Fitting a helical minibinder to a loop-rich oxidoreductase surface

Loops pose a chemical problem: they can expose greasy side chains right beside polar backbone, and a binder must cover the former without stranding the latter. This site, on a Myxococcota oxidoreductase probably involved in sulfite reduction, is mostly loops, with leucines and prolines among histidines and other polar residues. All structures and outcomes here come from a model, not from experiments.

Target sequence: MANPSTPEAPELHPGARRIIRVGAAGKPEIVIDHWQRLVDGDPFPSLNALPVLVSLERAEQERPALEHRLGTWGIWLAGDADPEQVAARVLDRALVAIAVTKFTDGRHYSLARLLRERYGFRGELRAFGDVLPDQLSYMRRCGYTSFELARGKSLETGLRCLDAFSVSYQGNTEDPRPLYRRRG

Starting binder, 91 residues: SDEMLAILAYLLTQGISDEEFEEEFIEENEDVPDEEVVEELKRVLKKVEDYLKRNPGDEDAPEYRRLIRLIKKLLKIYERRARRNRRRRRR

Folding the sequences together gives this model.
């Protein structure tokens, strides 16, 4: 269980952590984020069933421990990571997240596009860090499918930015969703 | 099945009653066909049971035993729902 006094306690508090995710049918929704993103040095959560998201370097150093967990694991990458060097190491993950350090630094867009288009990553591709609502539509076009907005940004505003473009292009679509909660 | 386990694990950490756990699970999966939920719950049940057999001394064993009980209760609910859905289609 998360300790309320940690720097991330408010975001890890039960029922408080929400993100925007675009499902297989293409409709953006606000959903509960079940993943536990760890910075290097953070202990794994005590409940081994919780899915964890670790840096590529940590994943390589601690792979046997990750493989023995009951829960799944994913990888996060720096936005300036070299796609050629990292792709083969992440393609089999259900979730790859890319850190957006500054919204003006566009290298993460190229990384996402290449992972999706050149290297064929088929899992959830997530943006986190300096992620702003008005960039979500372009991020989606680069291949991102879920978004952790920067602190203080409205998820509802982000959803509206995605919905406006999604609805006008797609019209009514049937929704063959994976097992997860629709927007709360 | 990884998504199903993630949902269940998250709910297990919320400090909520068994009834609240069941209600939240059903709500979170309300748009998933009942037969798919049954299939995924069975896979997760086996995975948790096998894990506990391999790790009987795990400090979270009581949590996993509770999860197993909750999954079995959810399976009863969803299997009943799936049978009703099949009967409706035959009419």
């Amino acid at each position: 269980m998360a300790n309320p006094s940690t720097p991330e306690a408010p975001e890890l508090h039960p029922g408080a952590r929400r993100i925007i995710r675009v499902g297989a049918a293409g409709k953006p929704e606000i959903v509960i984020d079940h993943w536990q993103r760890l910075v290097d040095g953070d202990p794994f959560p005590s409940l081994n069933a919780l899915p964890v998201l670790v840096s590529l370097e940590r994943a390589e150093q601690e792979r046997p421990a990750l493989e023995h967990r009951l829960g799944t694991w994913g990888i996060w990458l720096a936005g300036d990571a070299d796609p050629e060097q990292v792709a083969a190491r992440v393609l089999d993950r259900a979730l790859v997240a890319i850190a957006v350090t500054k919204f003006t630094d566009g290298r993460h867009y190229s990384l996402a596009r290449l992972l999706r288009e050149r290297y064929g990553f088929r899992g959830e591709l997530r943006a986190f860090g300096d992620v702003l609502p008005d960039q979500l539509s372009y991020m989606r076009r680069c291949g991102y499918t879920s978004f952790e907005l920067a602190r203080g940004k409205s998820l509802e505003t982000g959803l509206r930015c995605l919905d406006a473009f999604s609805v006008s292009y797609q019209g009514n679509t049937e929704d063959p969703r994976p097992l997860y909660r629709r927007r709360g | 099945s990884d998504e199903m386990l993630a949902i269940l694990a998250y709910l297990l950490t919320q400090g909520i009653s068994d009834e609240e756990f069941e209600e939240e699970f059903i709500e979170e999966n309300e748009d998933v066909p009942d037969e798919e939920v049954v299939e995924e719950l069975k896979r997760v049940l086996k995975k948790v049971e096998d894990y506990l057999k391999r790790n009987p001394g795990d400090e979270d064993a009581p949590e996993y035993r509770r999860l197993i009980r909750l999954i079995k209760k959810l399976l009863k609910i969803y299997e009943r729902r799936a049978r009703r859905n099949r009967r409706r289609r035959r009419r």

Each trial mutates the reference, meaning the best design so far. Mutated residues always belong to the binder, and the partners they touch belong to the target.

Ala6, in the first helix, rests against target Pro51. What comes of changing alanine 6 to proline?

Prediction: The mutation is expected to hurt. Proline keeps that contact, but binder Asp2 loses target Thr72, perhaps because proline distorts the start of the helix.

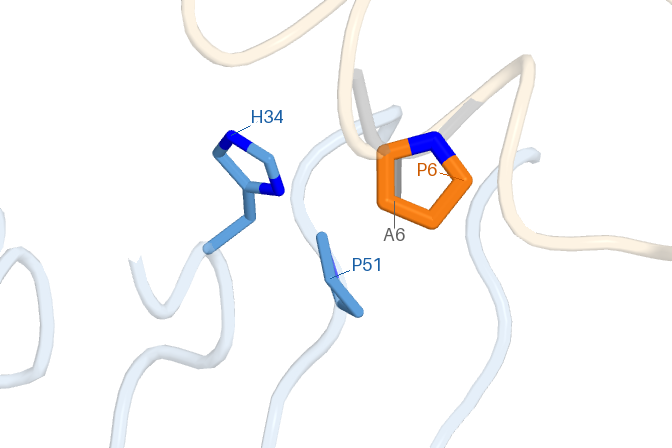
Alanine 6 to proline near His34 and Pro51, with the old side chain gray, the new one orange and target residues blue. Each close-up shows one of several predicted models, with close polar atoms joined by dashes; the text counts only contacts that most of the models share.

Glu27, in the second helix, has no steady partner. Does reversing its charge, glutamate 27 to lysine, matter?

Prediction: No real change is expected. Lysine finds no partner either, and the reference stays.

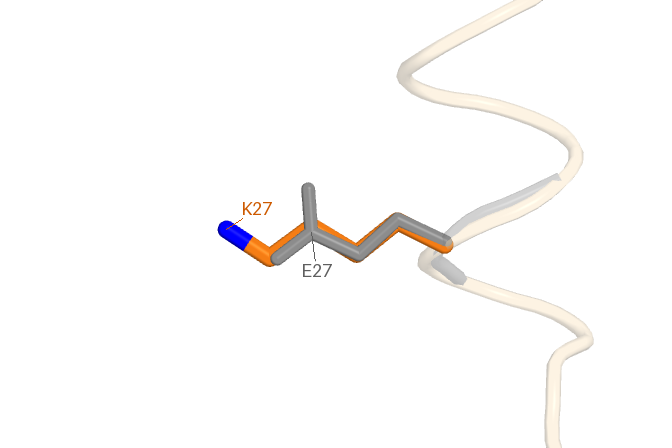
Glutamate 27 to lysine, overlaid, with no target residue close enough to draw.

In the first helix, Ala9 meets target Ala49 and Leu50, while Tyr10 meets Ile32 and His34. How does alanine 9 to isoleucine fare with tyrosine 10 to phenylalanine?

Prediction: The pair is expected to hurt badly, leaving no reliable binding arrangement. Isoleucine may crowd the loop, though the mutations are not separated here.

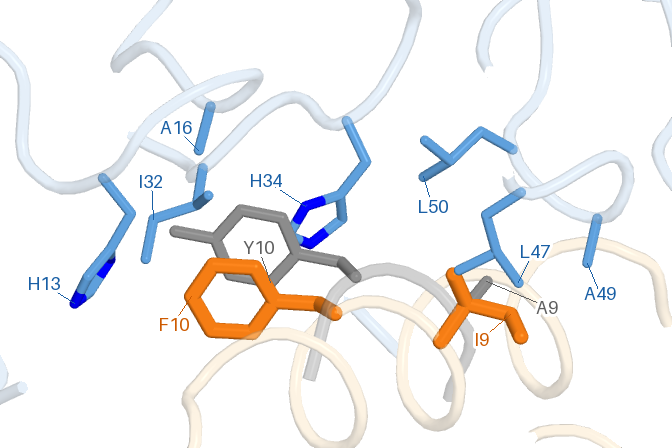
Alanine 9 to isoleucine and tyrosine 10 to phenylalanine, near Ile32, His34, Ala49 and Leu50.

Glu3, in the first helix, grazes target Arg21. Tyr51, in the third, hydrogen-bonds to Asn48 and leans on Leu70. What about glutamate 3 to methionine with tyrosine 51 to asparagine?

Prediction: Expect these to hurt greatly, as the model cannot place the binder confidently. Asparagine is probably too short for both of tyrosine's jobs, but its effect is not isolated.

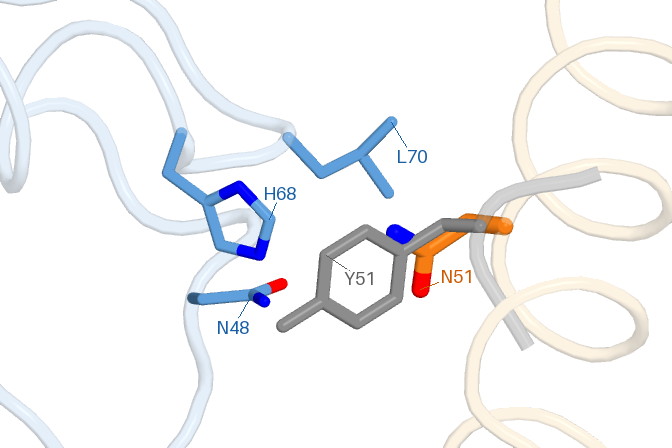
Tyrosine 51 to asparagine, near Asn48, His68 and Leu70.

Thr13, in the first helix, touches target Leu50. What happens on changing threonine 13 to valine?

Prediction: This is expected to help, and it becomes the reference. Valine touches both Leu47 and Leu50. Replacing a hydroxyl with a methyl preserves the shape while likely suiting these greasy neighbors better.

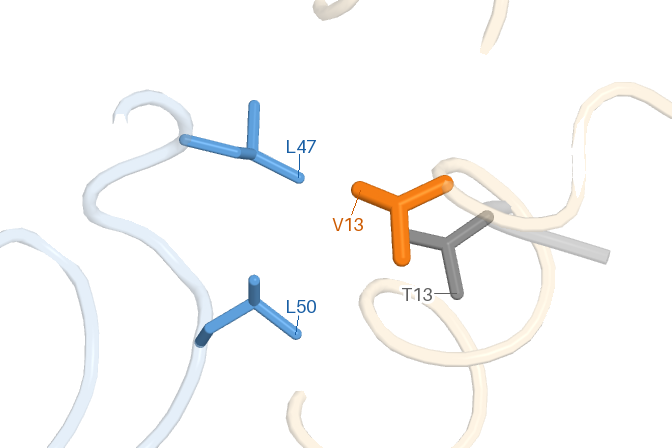
Threonine 13 to valine, beside Leu47 and Leu50.

Ala9 still meets target Ala49 and Leu50, and Glu24, in the second helix, has no steady partner. What follows from alanine 9 to isoleucine with glutamate 24 to arginine?

Prediction: The trial is expected to hurt severely. Isoleucine keeps both contacts and arginine makes none, but the binder shifts. Its Ala6 trades Pro51 for His34, Leu5 loses Ala49, and Ile7 loses His34. Extra bulk at position 9 plausibly displaces the helix, though arginine may contribute.

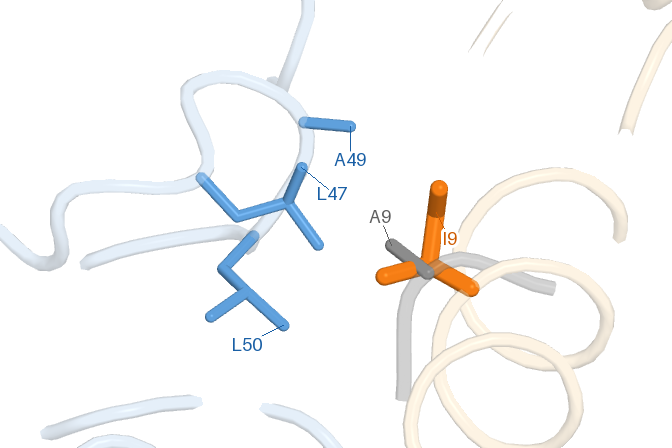
Alanine 9 to isoleucine, near Leu47, Ala49 and Leu50.

Neither Val32, in a loop, nor Val37, in the third helix, steadily touches the target. How do valine 32 to isoleucine and valine 37 to isoleucine fare together?

Prediction: The effect is expected to be neutral. The binder shifts, but neither isoleucine gains a partner, and neither is kept.

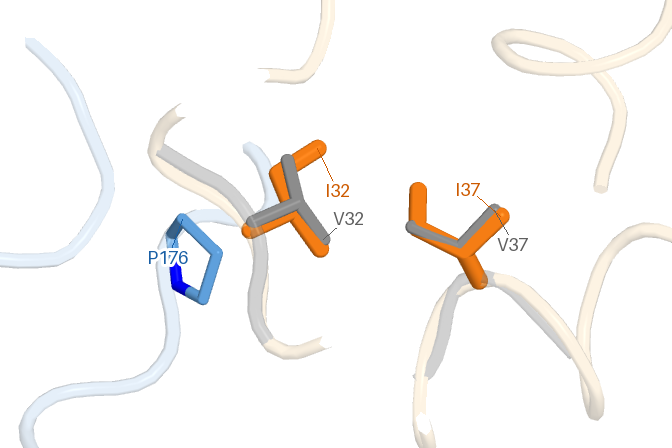
Valine 32 to isoleucine and valine 37 to isoleucine, overlaid, with Pro176.

Tyr51 contacts target Asn48 and Leu70. Tyr64, in the fourth helix, lies against Leu47, Ala49 and Leu70, hydrogen-bonding to Asn48 and to the backbone of Asn48 and Ala49. What results from tyrosine 51 to phenylalanine with tyrosine 64 to methionine?

Prediction: Together they are expected to hurt greatly. Both replacements touch only Leu70, and the binder moves. New hydrogen bonds from binder Asp58 and Asp60 to Asn48 apparently cannot replace what the tyrosines provided.

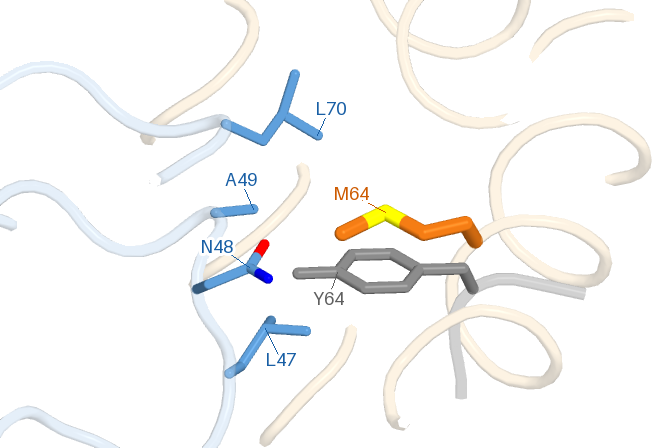
Tyrosine 64 to methionine, near Leu47, Asn48, Ala49 and Leu70.

With Ala9 against target Ala49 and Leu50, what does alanine 9 to glutamate do alone?

Prediction: It is expected to hurt badly, with no dependable placement. Given the isoleucine trials, limited room is a likely cause, compounded here by burying a charge.

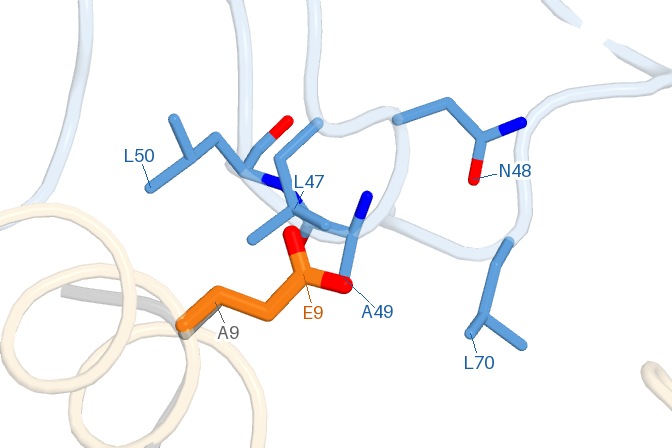
Alanine 9 to glutamate on the reference pose, near Leu47, Ala49 and Leu50.

Val48, in the third helix, only brushes target Leu70. What is the effect of valine 48 to lysine?

Prediction: Expect it to hurt severely, as no convincing complex forms. So faint a contact does not explain this; lysine may disrupt the binder's own packing.

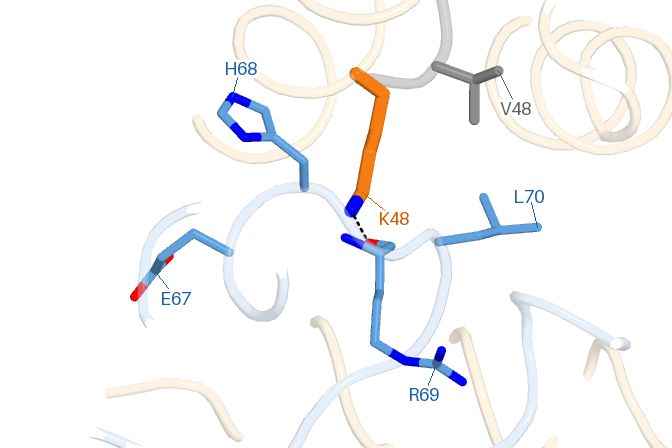
Valine 48 to lysine, near His68, Arg69 and Leu70.

In the first helix, Ile7 touches target His34 and Leu11 has no steady partner. How does isoleucine 7 to leucine with leucine 11 to isoleucine perform?

Prediction: Little difference is expected, so the reference stands. Leu7 retains His34 and Ile11 remains unpartnered, although binder Val13 loses Leu50 and Glu28 loses its hydrogen bond to His34.

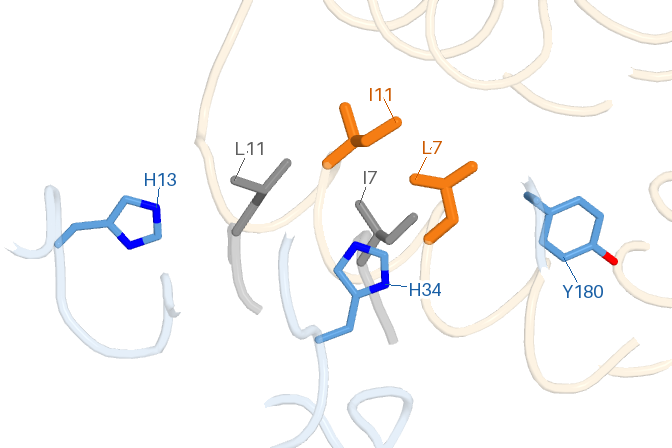
Isoleucine 7 to leucine and leucine 11 to isoleucine, near His13, His34 and Tyr180.

Tyr10 lies against target Ile32 and His34, while Lys46, in the third helix, lacks a steady partner. What about tyrosine 10 to glycine with lysine 46 to arginine?

Prediction: The pair is expected to help, and both enter the reference. Glycine just grazes His13, His34 and Leu50, and arginine stays unpartnered. Binder Gln14 now reaches His13 and Glu28 reaches Ile32, though Tyr64 loses one hydrogen bond to Asn48. Removing the ring may let neighbors approach, but neither mutation is tested alone.

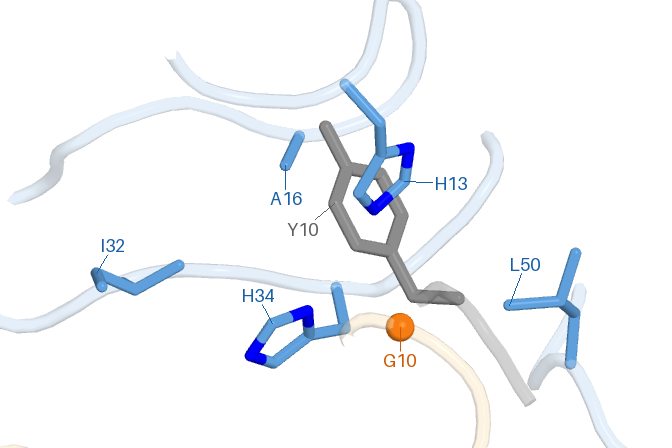
Tyrosine 10 to glycine, near His13, Ile32, His34 and Leu50.

Glu24 now lightly brushes target Pro10. What comes of glutamate 24 to proline?

Prediction: This is expected to hurt greatly. Proline has no steady contact, while binder Leu5 loses Ala49, Val13 loses Leu47, and Glu28 loses Ile32. Lacking a backbone hydrogen to donate, proline probably disturbs the second helix.

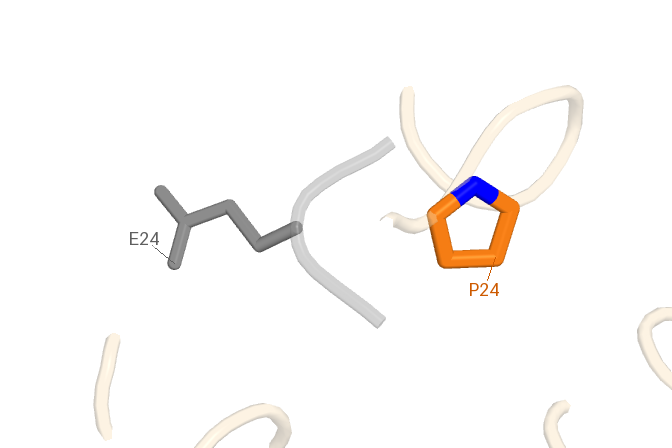
Glutamate 24 to proline, overlaid, with no target residue close enough to draw.

Ala9 sits against target Ala49 and Leu50, and Lys47, in the third helix, against Leu70. How does alanine 9 to arginine fare with lysine 47 to tryptophan?

Prediction: These are expected to hurt badly, and the binder's position becomes uncertain. Crowding at position 9 again seems likely, although tryptophan may share the blame.

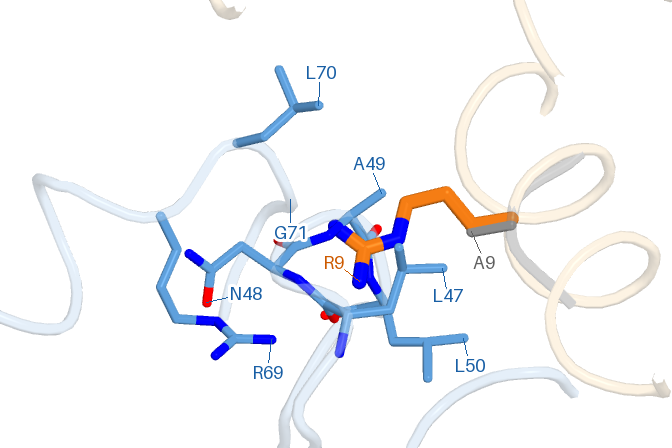
Alanine 9 to arginine on the reference pose, near Leu47, Ala49, Leu50 and Leu70.

Glu23, in the second helix, makes no lasting target contact. Does glutamate 23 to glutamine change anything?

Prediction: It is expected neither to help nor to hurt, and is not kept. Glutamine also goes without a partner.

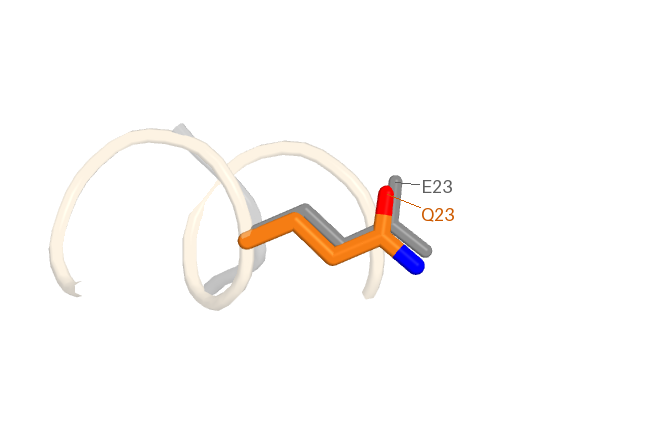
Glutamate 23 to glutamine, with no target residue close enough to draw.

In the binder's loops, Asp31 sits near the like-charged target Glu29, and Glu59 has no steady partner. What follows from aspartate 31 to asparagine with glutamate 59 to lysine?

Prediction: The two are expected to help, giving a new reference. Asparagine skims Glu29, and lysine hydrogen-bonds to the Ser46 backbone. Binder Glu28 now also rests on His34, while Leu5 loses Ala49. Relieved repulsion, the new bond or both could account for the gain.

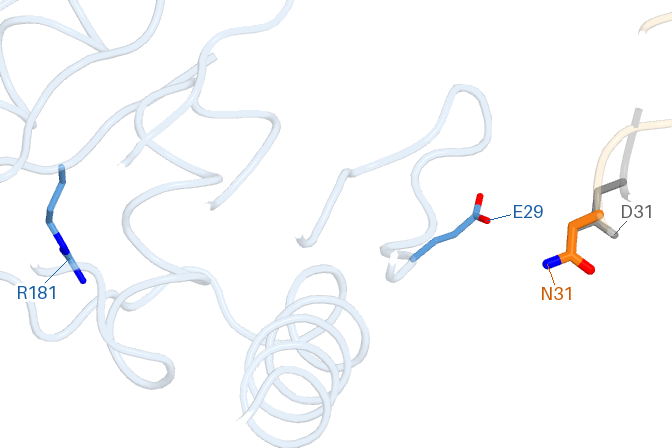
Aspartate 31 to asparagine, near Glu29 and Arg181.

Asp60, in a loop, touches target Leu47. Tyr64 covers Leu47, Ala49 and Leu70 and bonds to the backbone of Asn48 and Ala49. What about aspartate 60 to tryptophan with tyrosine 64 to leucine?

Prediction: The combination is expected to hurt, so it is dropped. Tryptophan lies against Ser46 and bonds to its backbone, but leucine reaches only Leu70, and binder Glu28 no longer rests on His34. Losing tyrosine's reach and hydroxyl probably outweighs the new contacts, though neither mutation is isolated.

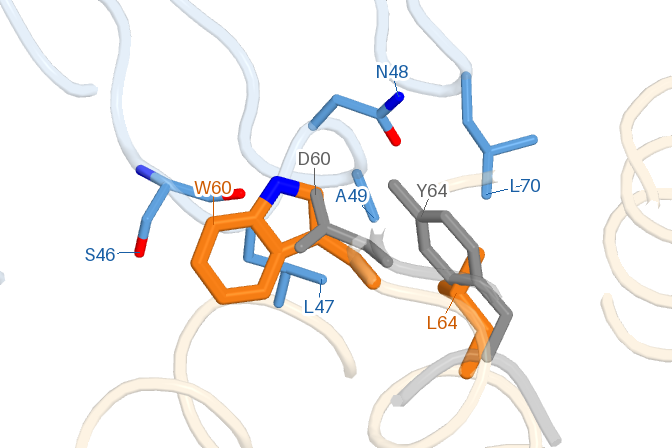
Aspartate 60 to tryptophan and tyrosine 64 to leucine, near Ser46, Leu47, Asn48, Ala49 and Leu70.

The best design overall carries threonine 13 to valine, tyrosine 10 to glycine, lysine 46 to arginine, aspartate 31 to asparagine and glutamate 59 to lysine. It is predicted to be far better than the start, with a confidently modelled interface.

Final binder: SDEMLAILAGLLVQGISDEEFEEEFIEENENVPDEEVVEELKRVLRKVEDYLKRNPGDKDAPEYRRLIRLIKKLLKIYERRARRNRRRRRR

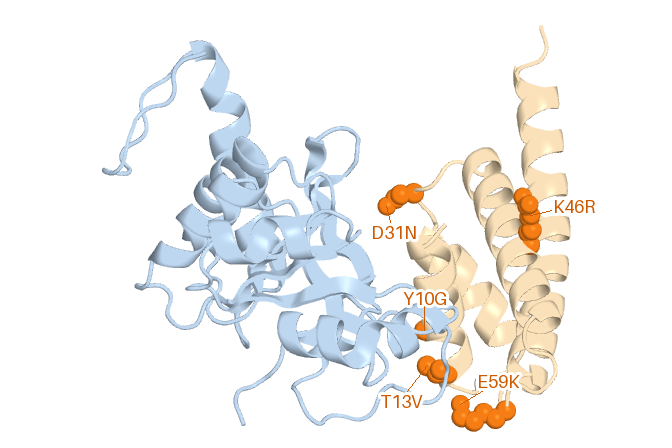
The final complex, with the target pale blue, the binder pale orange and side chains that differ from the start as orange spheres.

The predictions favor a binder that grips the target's loop from Ser46 to Pro51, along with Leu70. Binder position 9 wants small alanine against Ala49 and Leu50, and position 13 favors nonpolar valine against Leu47 and Leu50. Tyrosines at 51 and 64 appear to solve the loop problem: their rings cover greasy side chains while their hydroxyls bond to Asn48 and nearby backbone.

Around that center, binder Glu3 pairs with Arg21, Gln14 bonds to His13, and Ile7 and Glu28 meet His34. The predictions also favor glycine at 10, a neutral residue at 31 facing Glu29, and lysine at 59, though each arrives with a second mutation. They argue against bulk or charge at 9, lysine at 48, proline at helical positions 6 and 24, and giving up the tyrosines at 51 and 64.